# Editing an antibody Fv against an archaeal MoaD/ThiS family protein

The target is a MoaD/ThiS family protein from Archaea: MKVKVHYYGLFRDLIGRESEEVVLRDGATAGHIIEEVLSLHPELEGYKESIFISVNHESATTEKVIKESDHISIFPPVGGG

The starting Fv, numbered sequentially along each chain: VH: EVQLVESGGGLIQPGGSLRLSCAASGLTVSDNLMSWVRQAPGKGLEWVSVITRRGSTQYADSVKGRFTISRDNSKNTLYLQMNSLRAEDTAVYYCARRRRSIYSWGQGTLVTVSS VL: DIQMTQSPSSLSASVGDRVTITCQASQDVYKVLNWYQQKPGKAPKLLIYDASTLQTGVPSRFSGSGSGTDFTFTISSLQPEDIATYYCQQGGGLSITFGQGTRLEIK

Every structure and binding outcome here is computed, not measured.

## The heavy-chain loops and CDR-L1

The first mutant is VH S56N/R100F. In the starting design, S56 grazes target D13 and R100 rests against target P42. The mutant is predicted to bind worse, and it has no reliable pose from which to read new contacts. A rigid phenyl ring may be a poor substitute for a flexible, polar arginine beside P42, but either edit could be responsible.

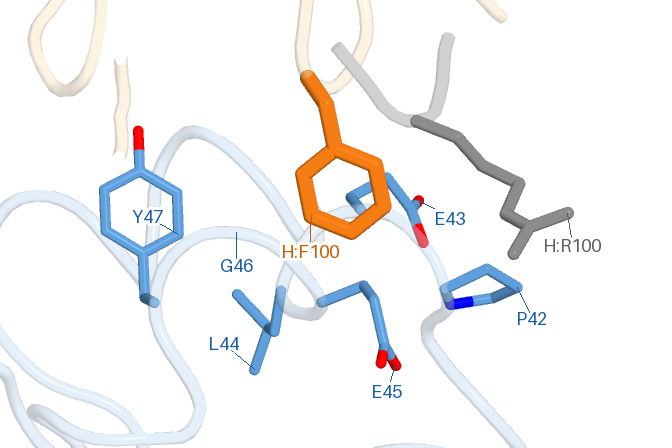
VH R100F overlaid on the earlier pose near target P42 to Y47, with the old side chain gray, the new one orange and target residues blue, as in all close-ups. Throughout, dashed lines are the polar contacts of just the one model drawn; the description keeps to bonds found in a majority of the models.

Next comes VH R100K with VL V32L, where R100 contacts target P42 and V32 lies against target G46 and Y47. This pair is inferior by the score. Its placement is uncertain even though both edits look conservative. Lysine keeps the charge but loses arginine's flat guanidinium group, while leucine branches farther from the backbone than valine, so shape may matter here.

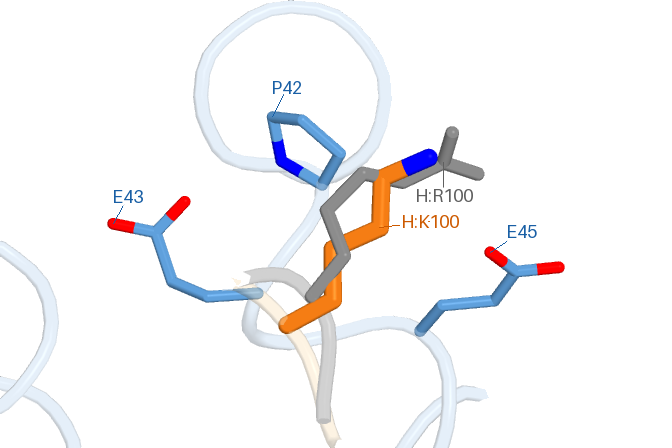
VH R100K beside target P42, E43 and E45.

VH R54K with VL Y30L changes both ends of the site. R54 forms salt bridges with target D13 and E18 and leans on G16 and the like-charged R12, while Y30 packs against target Y47. Predicted binding is worse, with no dependable pose. Lysine may struggle to span two carboxylates, and leucine offers Y47 no aromatic face.

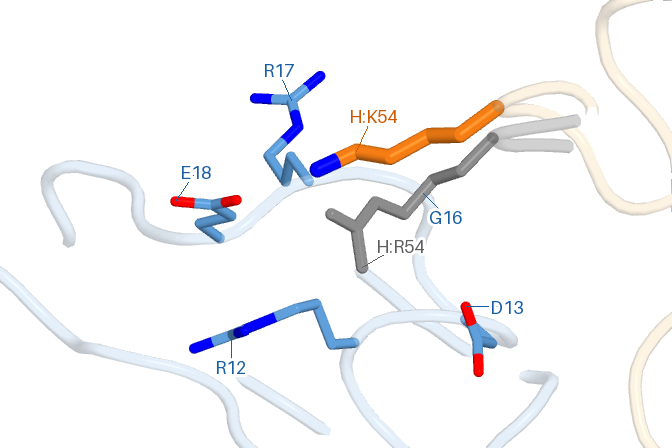
VH R54K overlaid on the earlier pose, among target R12, D13, G16, R17 and E18.

In VH R98V with VL K31H, the old R98 hydrogen-bonds to target Y47, and K31 makes a backbone-to-backbone hydrogen bond with target G46. By the score, the mutant is inferior. No convincing complex emerges. Histidine could in principle keep a backbone bond, whereas valine is short and cannot supply the side-chain bond, which makes R98V a plausible suspect.

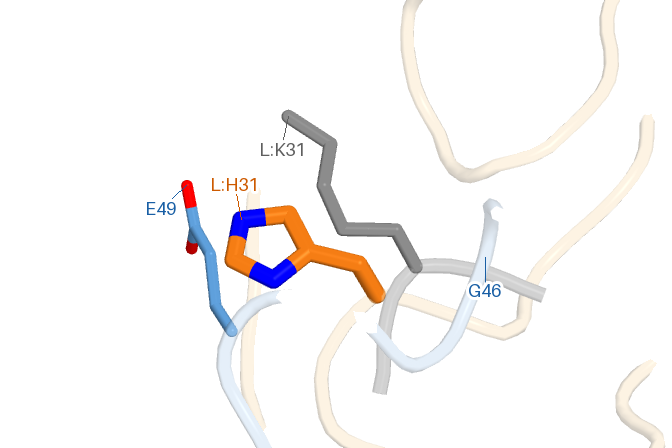
VL K31H overlaid on the earlier pose, near target G46 and E49.

VH R100Y joins VL D50S/L94F. R100 sits on target P42, D50 just brushes target E45 and G46, and L94 packs against target L10 and D13. The trio is predicted to bind worse and finds no settled position. Phenylalanine might crowd the helix carrying L10 and D13, though three simultaneous edits leave the cause open.

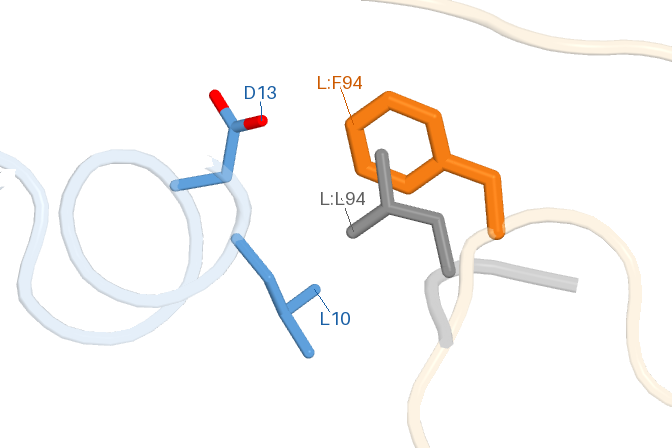
VL L94F overlaid on the earlier pose, against target L10 and D13.

## CDR-H2 and the light-chain contacts around target Y47

VH R53F is combined with VL D50E/G92Y. R53 hydrogen-bonds to the backbone of target L14 and I15, packs on G16 and forms a salt bridge with E43. D50 is marginal to the site, and the G92 backbone hydrogen-bonds to target Y47. The result is inferior by the score, and the pose is unreliable. Phenylalanine cannot make R53's polar contacts, and tyrosine adds bulk where there was no side chain.

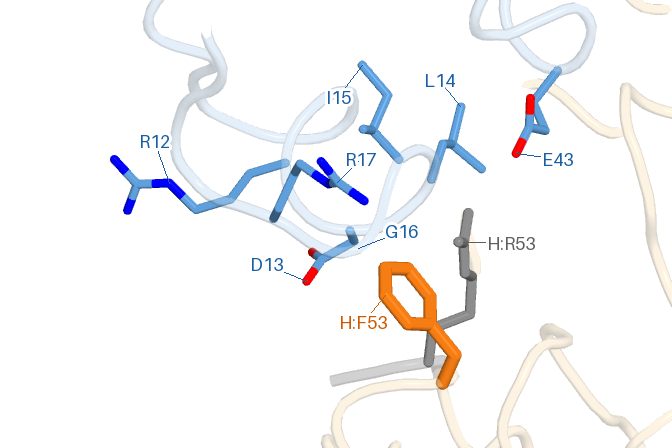
VH R53F overlaid on the earlier pose, near target R12 to R17 and E43.

VH R53K with VL V32A alters the same arginine, along with the valine covering target G46 and Y47. This mutant is also predicted to bind worse than the running best. Without a trustworthy pose, one can only infer that alanine covers too little of Y47 or that lysine fits poorly at the end of the L14 helix.

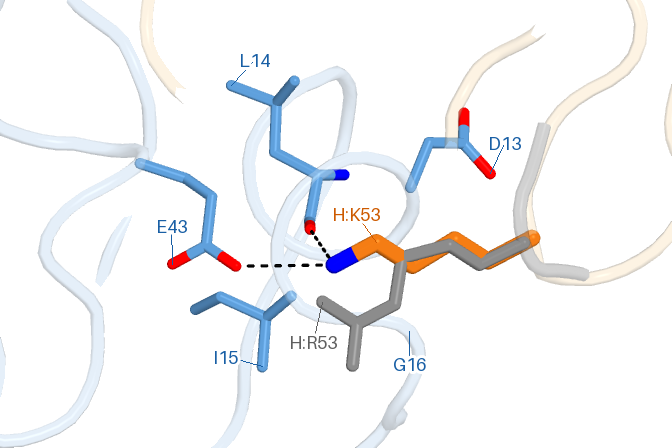
VH R53K near target D13 to G16 and E43.

VH R53S with VL G91A pairs another replacement of the arginine at target L14, I15 and E43 with an edit to a glycine whose backbone bonds to target Y47. It is predicted to bind about as well, so the starting design remains the running best. A91 keeps the backbone bond, while S53 only skims target D13 and G16. R53's network therefore seems dispensable, unless G91A compensates, and its loss alone is a weak explanation for the previous two outcomes.

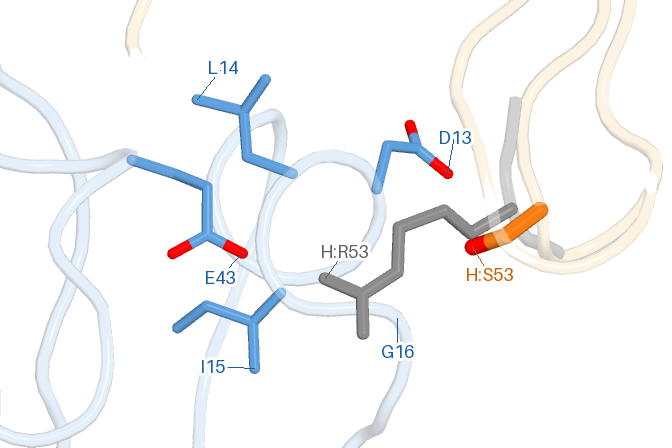
VH R53S near target D13 to G16 and E43.

VL Y30H/V32T replaces two residues that pack on target Y47, with V32 also touching G46. The score rates it inferior, and its docking is uncertain. Both new side chains are more polar than the old ones, which probably suits the tyrosine ring less well.

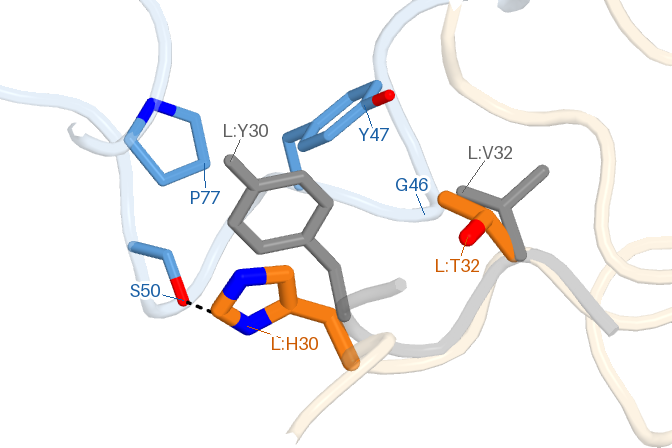
VL Y30H/V32T with target G46, Y47, S50 and P77.

## Neighboring positions and CDR-L3

VH R99Y with VL V29I edits two residues that have no consistent target contact. Predicted binding is worse, and no credible pose is found. Direct contacts do not explain this, although an effect on loop shape is possible.

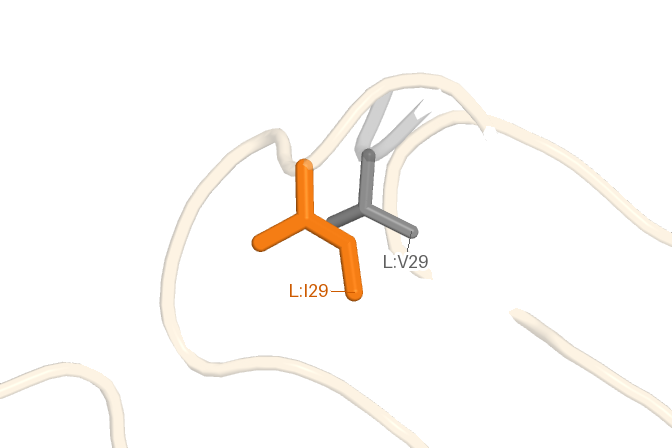
VL V29I, with no target residue close enough to be drawn.

VH R53Y/R100K with VL G92M touches three contacts: R53 at target L14 to G16 and E43, R100 at P42, and the G92 backbone at Y47. This combination is inferior by the score and cannot be placed with confidence. It shares R100K with one earlier loser and a larger residue at VL 92 with another, so the tyrosine need not be the cause.

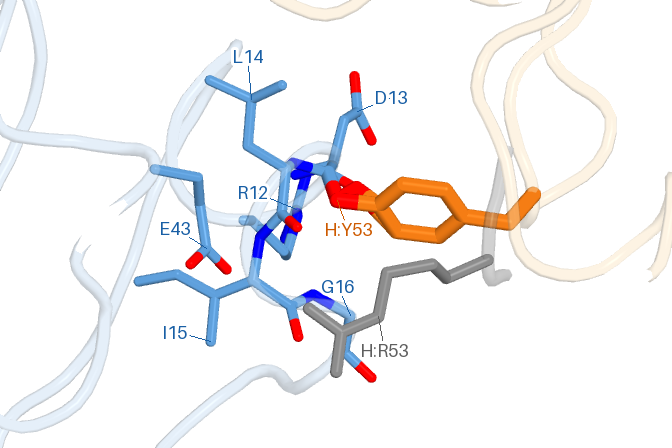
VH R53Y near target R12 to G16 and E43.

In VH R53W with VL Y30H/G93D, the outgoing residues are the arginine bridging to target E43, the tyrosine on target Y47, and a glycine lightly touching target L10 and Y47. The mutant is predicted to bind worse, with an unresolved pose. Tryptophan may be too bulky, or aspartate may bring charge too near a hydrophobic patch.

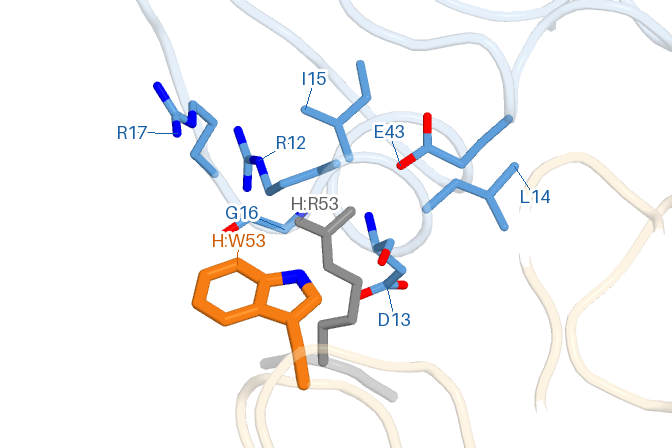
VH R53W overlaid on the earlier pose, near target R12 to R17 and E43.

VH R54K returns alongside VL G92I/I96W. R54 bridges target D13 and E18, G92 bonds to target Y47 through its backbone, and I96 makes no regular target contact. By the score this is inferior, and again no pose is dependable. Besides lysine's shorter reach, a β-branched residue in place of glycine could restrict CDR-L3.

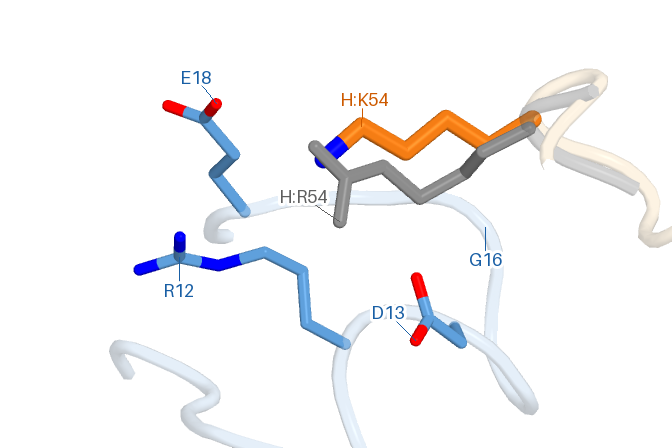
VH R54K among target R12, D13, G16 and E18.

VL V32T/G92D edits two neighbors of target Y47, one packing against it and one hydrogen-bonding to it. The prediction is for worse binding, without a well-defined complex. Added polarity beside the ring could be costly, as could losing glycine's backbone freedom.

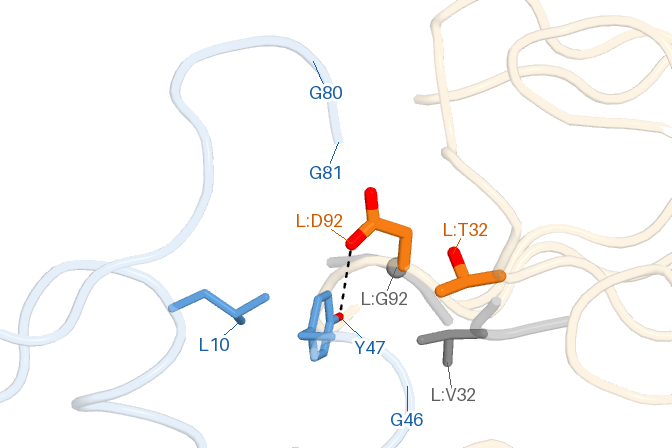
VL V32T/G92D with target L10, G46, Y47, G80 and G81.

## CDR-H1, CDR-H3 and the target's L10 and Y47 surface

VH D31K/I102L changes two residues that lack steady contact with the target. It is predicted to bind better and becomes the running best. Neither new residue makes steady contact either, but VH L33 now packs on target L14, VH R100 hydrogen-bonds to the backbone of target P42, and VL G92 loses its bond to Y47. The benefit looks indirect, perhaps through loop positioning or extra positive charge facing a target with several nearby carboxylates.

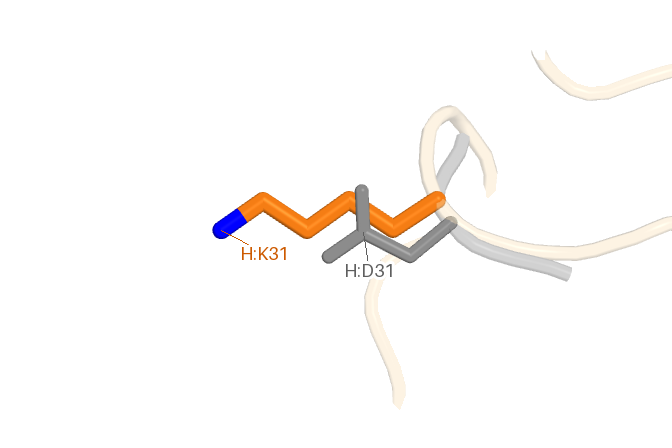
VH D31K, with no target residue close enough to be drawn.

VH K31D/L102I with VL G92V reverses those two noncontacting edits and replaces a glycine that now only grazes target L10 and Y47. It is inferior by the score to the running best and has no reliable pose. This is simply the starting design plus G92V, so the valine appears to unsettle the original pose. Every replacement tried at VL 92 has been in a losing mutant, consistent with a need for glycine's small size or flexibility.

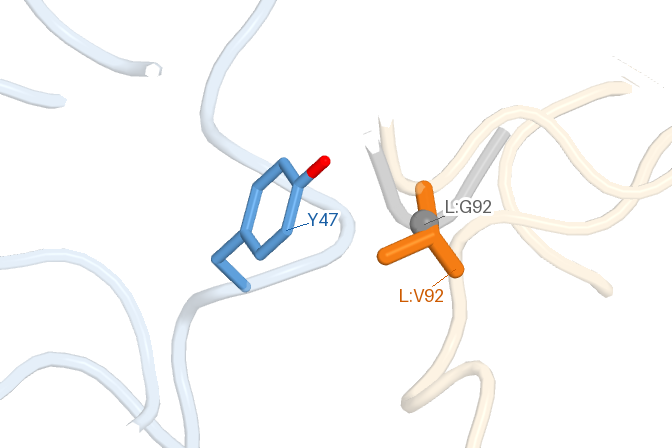
VL G92V beside target Y47.

VL V32F/G93T is built on the design carrying VH D31K/I102L. V32 lies against target G46 and Y47, and G93 has only glancing contact with target L10 and Y47. The mutant is superior by the score, and both edits are carried forward. The pose shifts: F32 packs on target L10, Y47 and S50, while T93 just touches L10. VH L33 moves from target L14 to E43, and VH R53 lets go of I15 to pack on P42 and E43. An aromatic ring plausibly spans this patch better than leucine, alanine or threonine, though those were tried in another background and T93 may contribute.

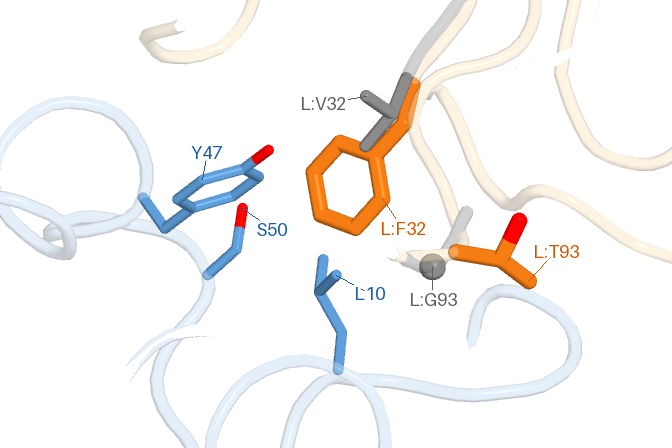
VL V32F/G93T with target L10, Y47 and S50, showing the old binder overlaid on the new pose.

VH R98Y/R100Q is combined with VL Y30F. In the shifted pose, R98 brushes target L10, L14 and Y47, R100 packs on target G46 and Y47, and Y30 rests on target P77. This mutant is predicted to bind far better and becomes the running best. Q100 keeps the packing and adds a hydrogen bond to the G46 backbone, F30 stays on P77, and Y98 only skims L14 and Y47. Glutamine's amide suits an exposed backbone group, and shedding two charges and a hydroxyl may make this largely nonpolar surface easier to bury. No edit is isolated, so they share the credit.

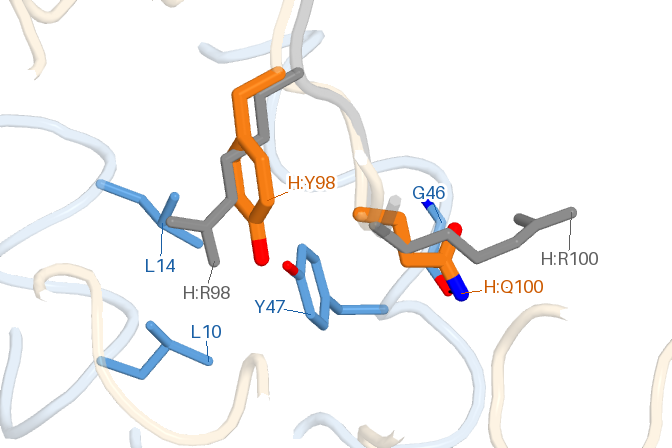
VH R98Y/R100Q with target L10, L14, G46 and Y47.

## The interface as a whole

The overall best carries VH D31K/R98Y/R100Q/I102L and VL Y30F/V32F/G93T. It has a confidently modelled interface and is predicted to bind far better than the starting design.

Its sequence: VH: EVQLVESGGGLIQPGGSLRLSCAASGLTVSKNLMSWVRQAPGKGLEWVSVITRRGSTQYADSVKGRFTISRDNSKNTLYLQMNSLRAEDTAVYYCARYRQSLYSWGQGTLVTVSS VL: DIQMTQSPSSLSASVGDRVTITCQASQDVFKFLNWYQQKPGKAPKLLIYDASTLQTGVPSRFSGSGSGTDFTFTISSLQPEDIATYYCQQGGTLSITFGQGTRLEIK

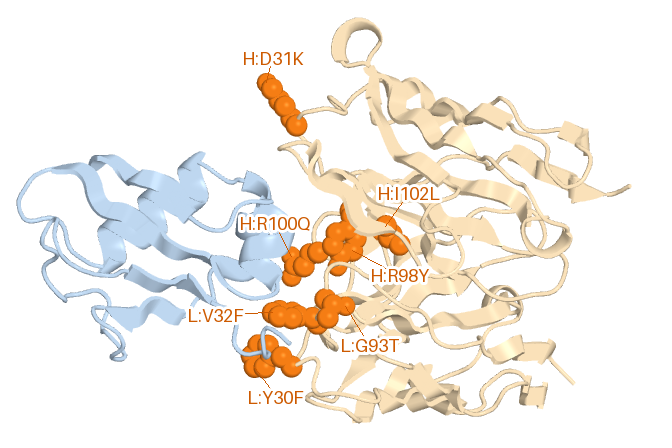
The whole final complex, with the target pale blue, the binder pale orange and side chains that differ from the start as orange spheres.

The predictions favor nonpolar cover for the target's hydrophobic patch, with VL F32 over L10, Y47 and S50, and VL F30 on P77. Beside these, they favor a neutral hydrogen-bonding side chain, VH Q100, at the G46 backbone. VH L33 packs on target E43, and VL L94 on target D13.

Two arginines complete the modelled site. VH R53 packs on target P42 and forms a salt bridge with E43, although serine was tolerated in the original pose alongside VL G91A. VH R54 packs on target I15 and R17 despite the like charge, and both mutants with lysine there score worse.

The predictions argue against replacing VL G92 and, more tentatively, against small or polar residues at VL 32, histidine or leucine at VL 30, and lysine or aromatics at VH 53 and 100. Those warnings come mostly from combined edits in the original pose, so they are best treated as leads to test singly.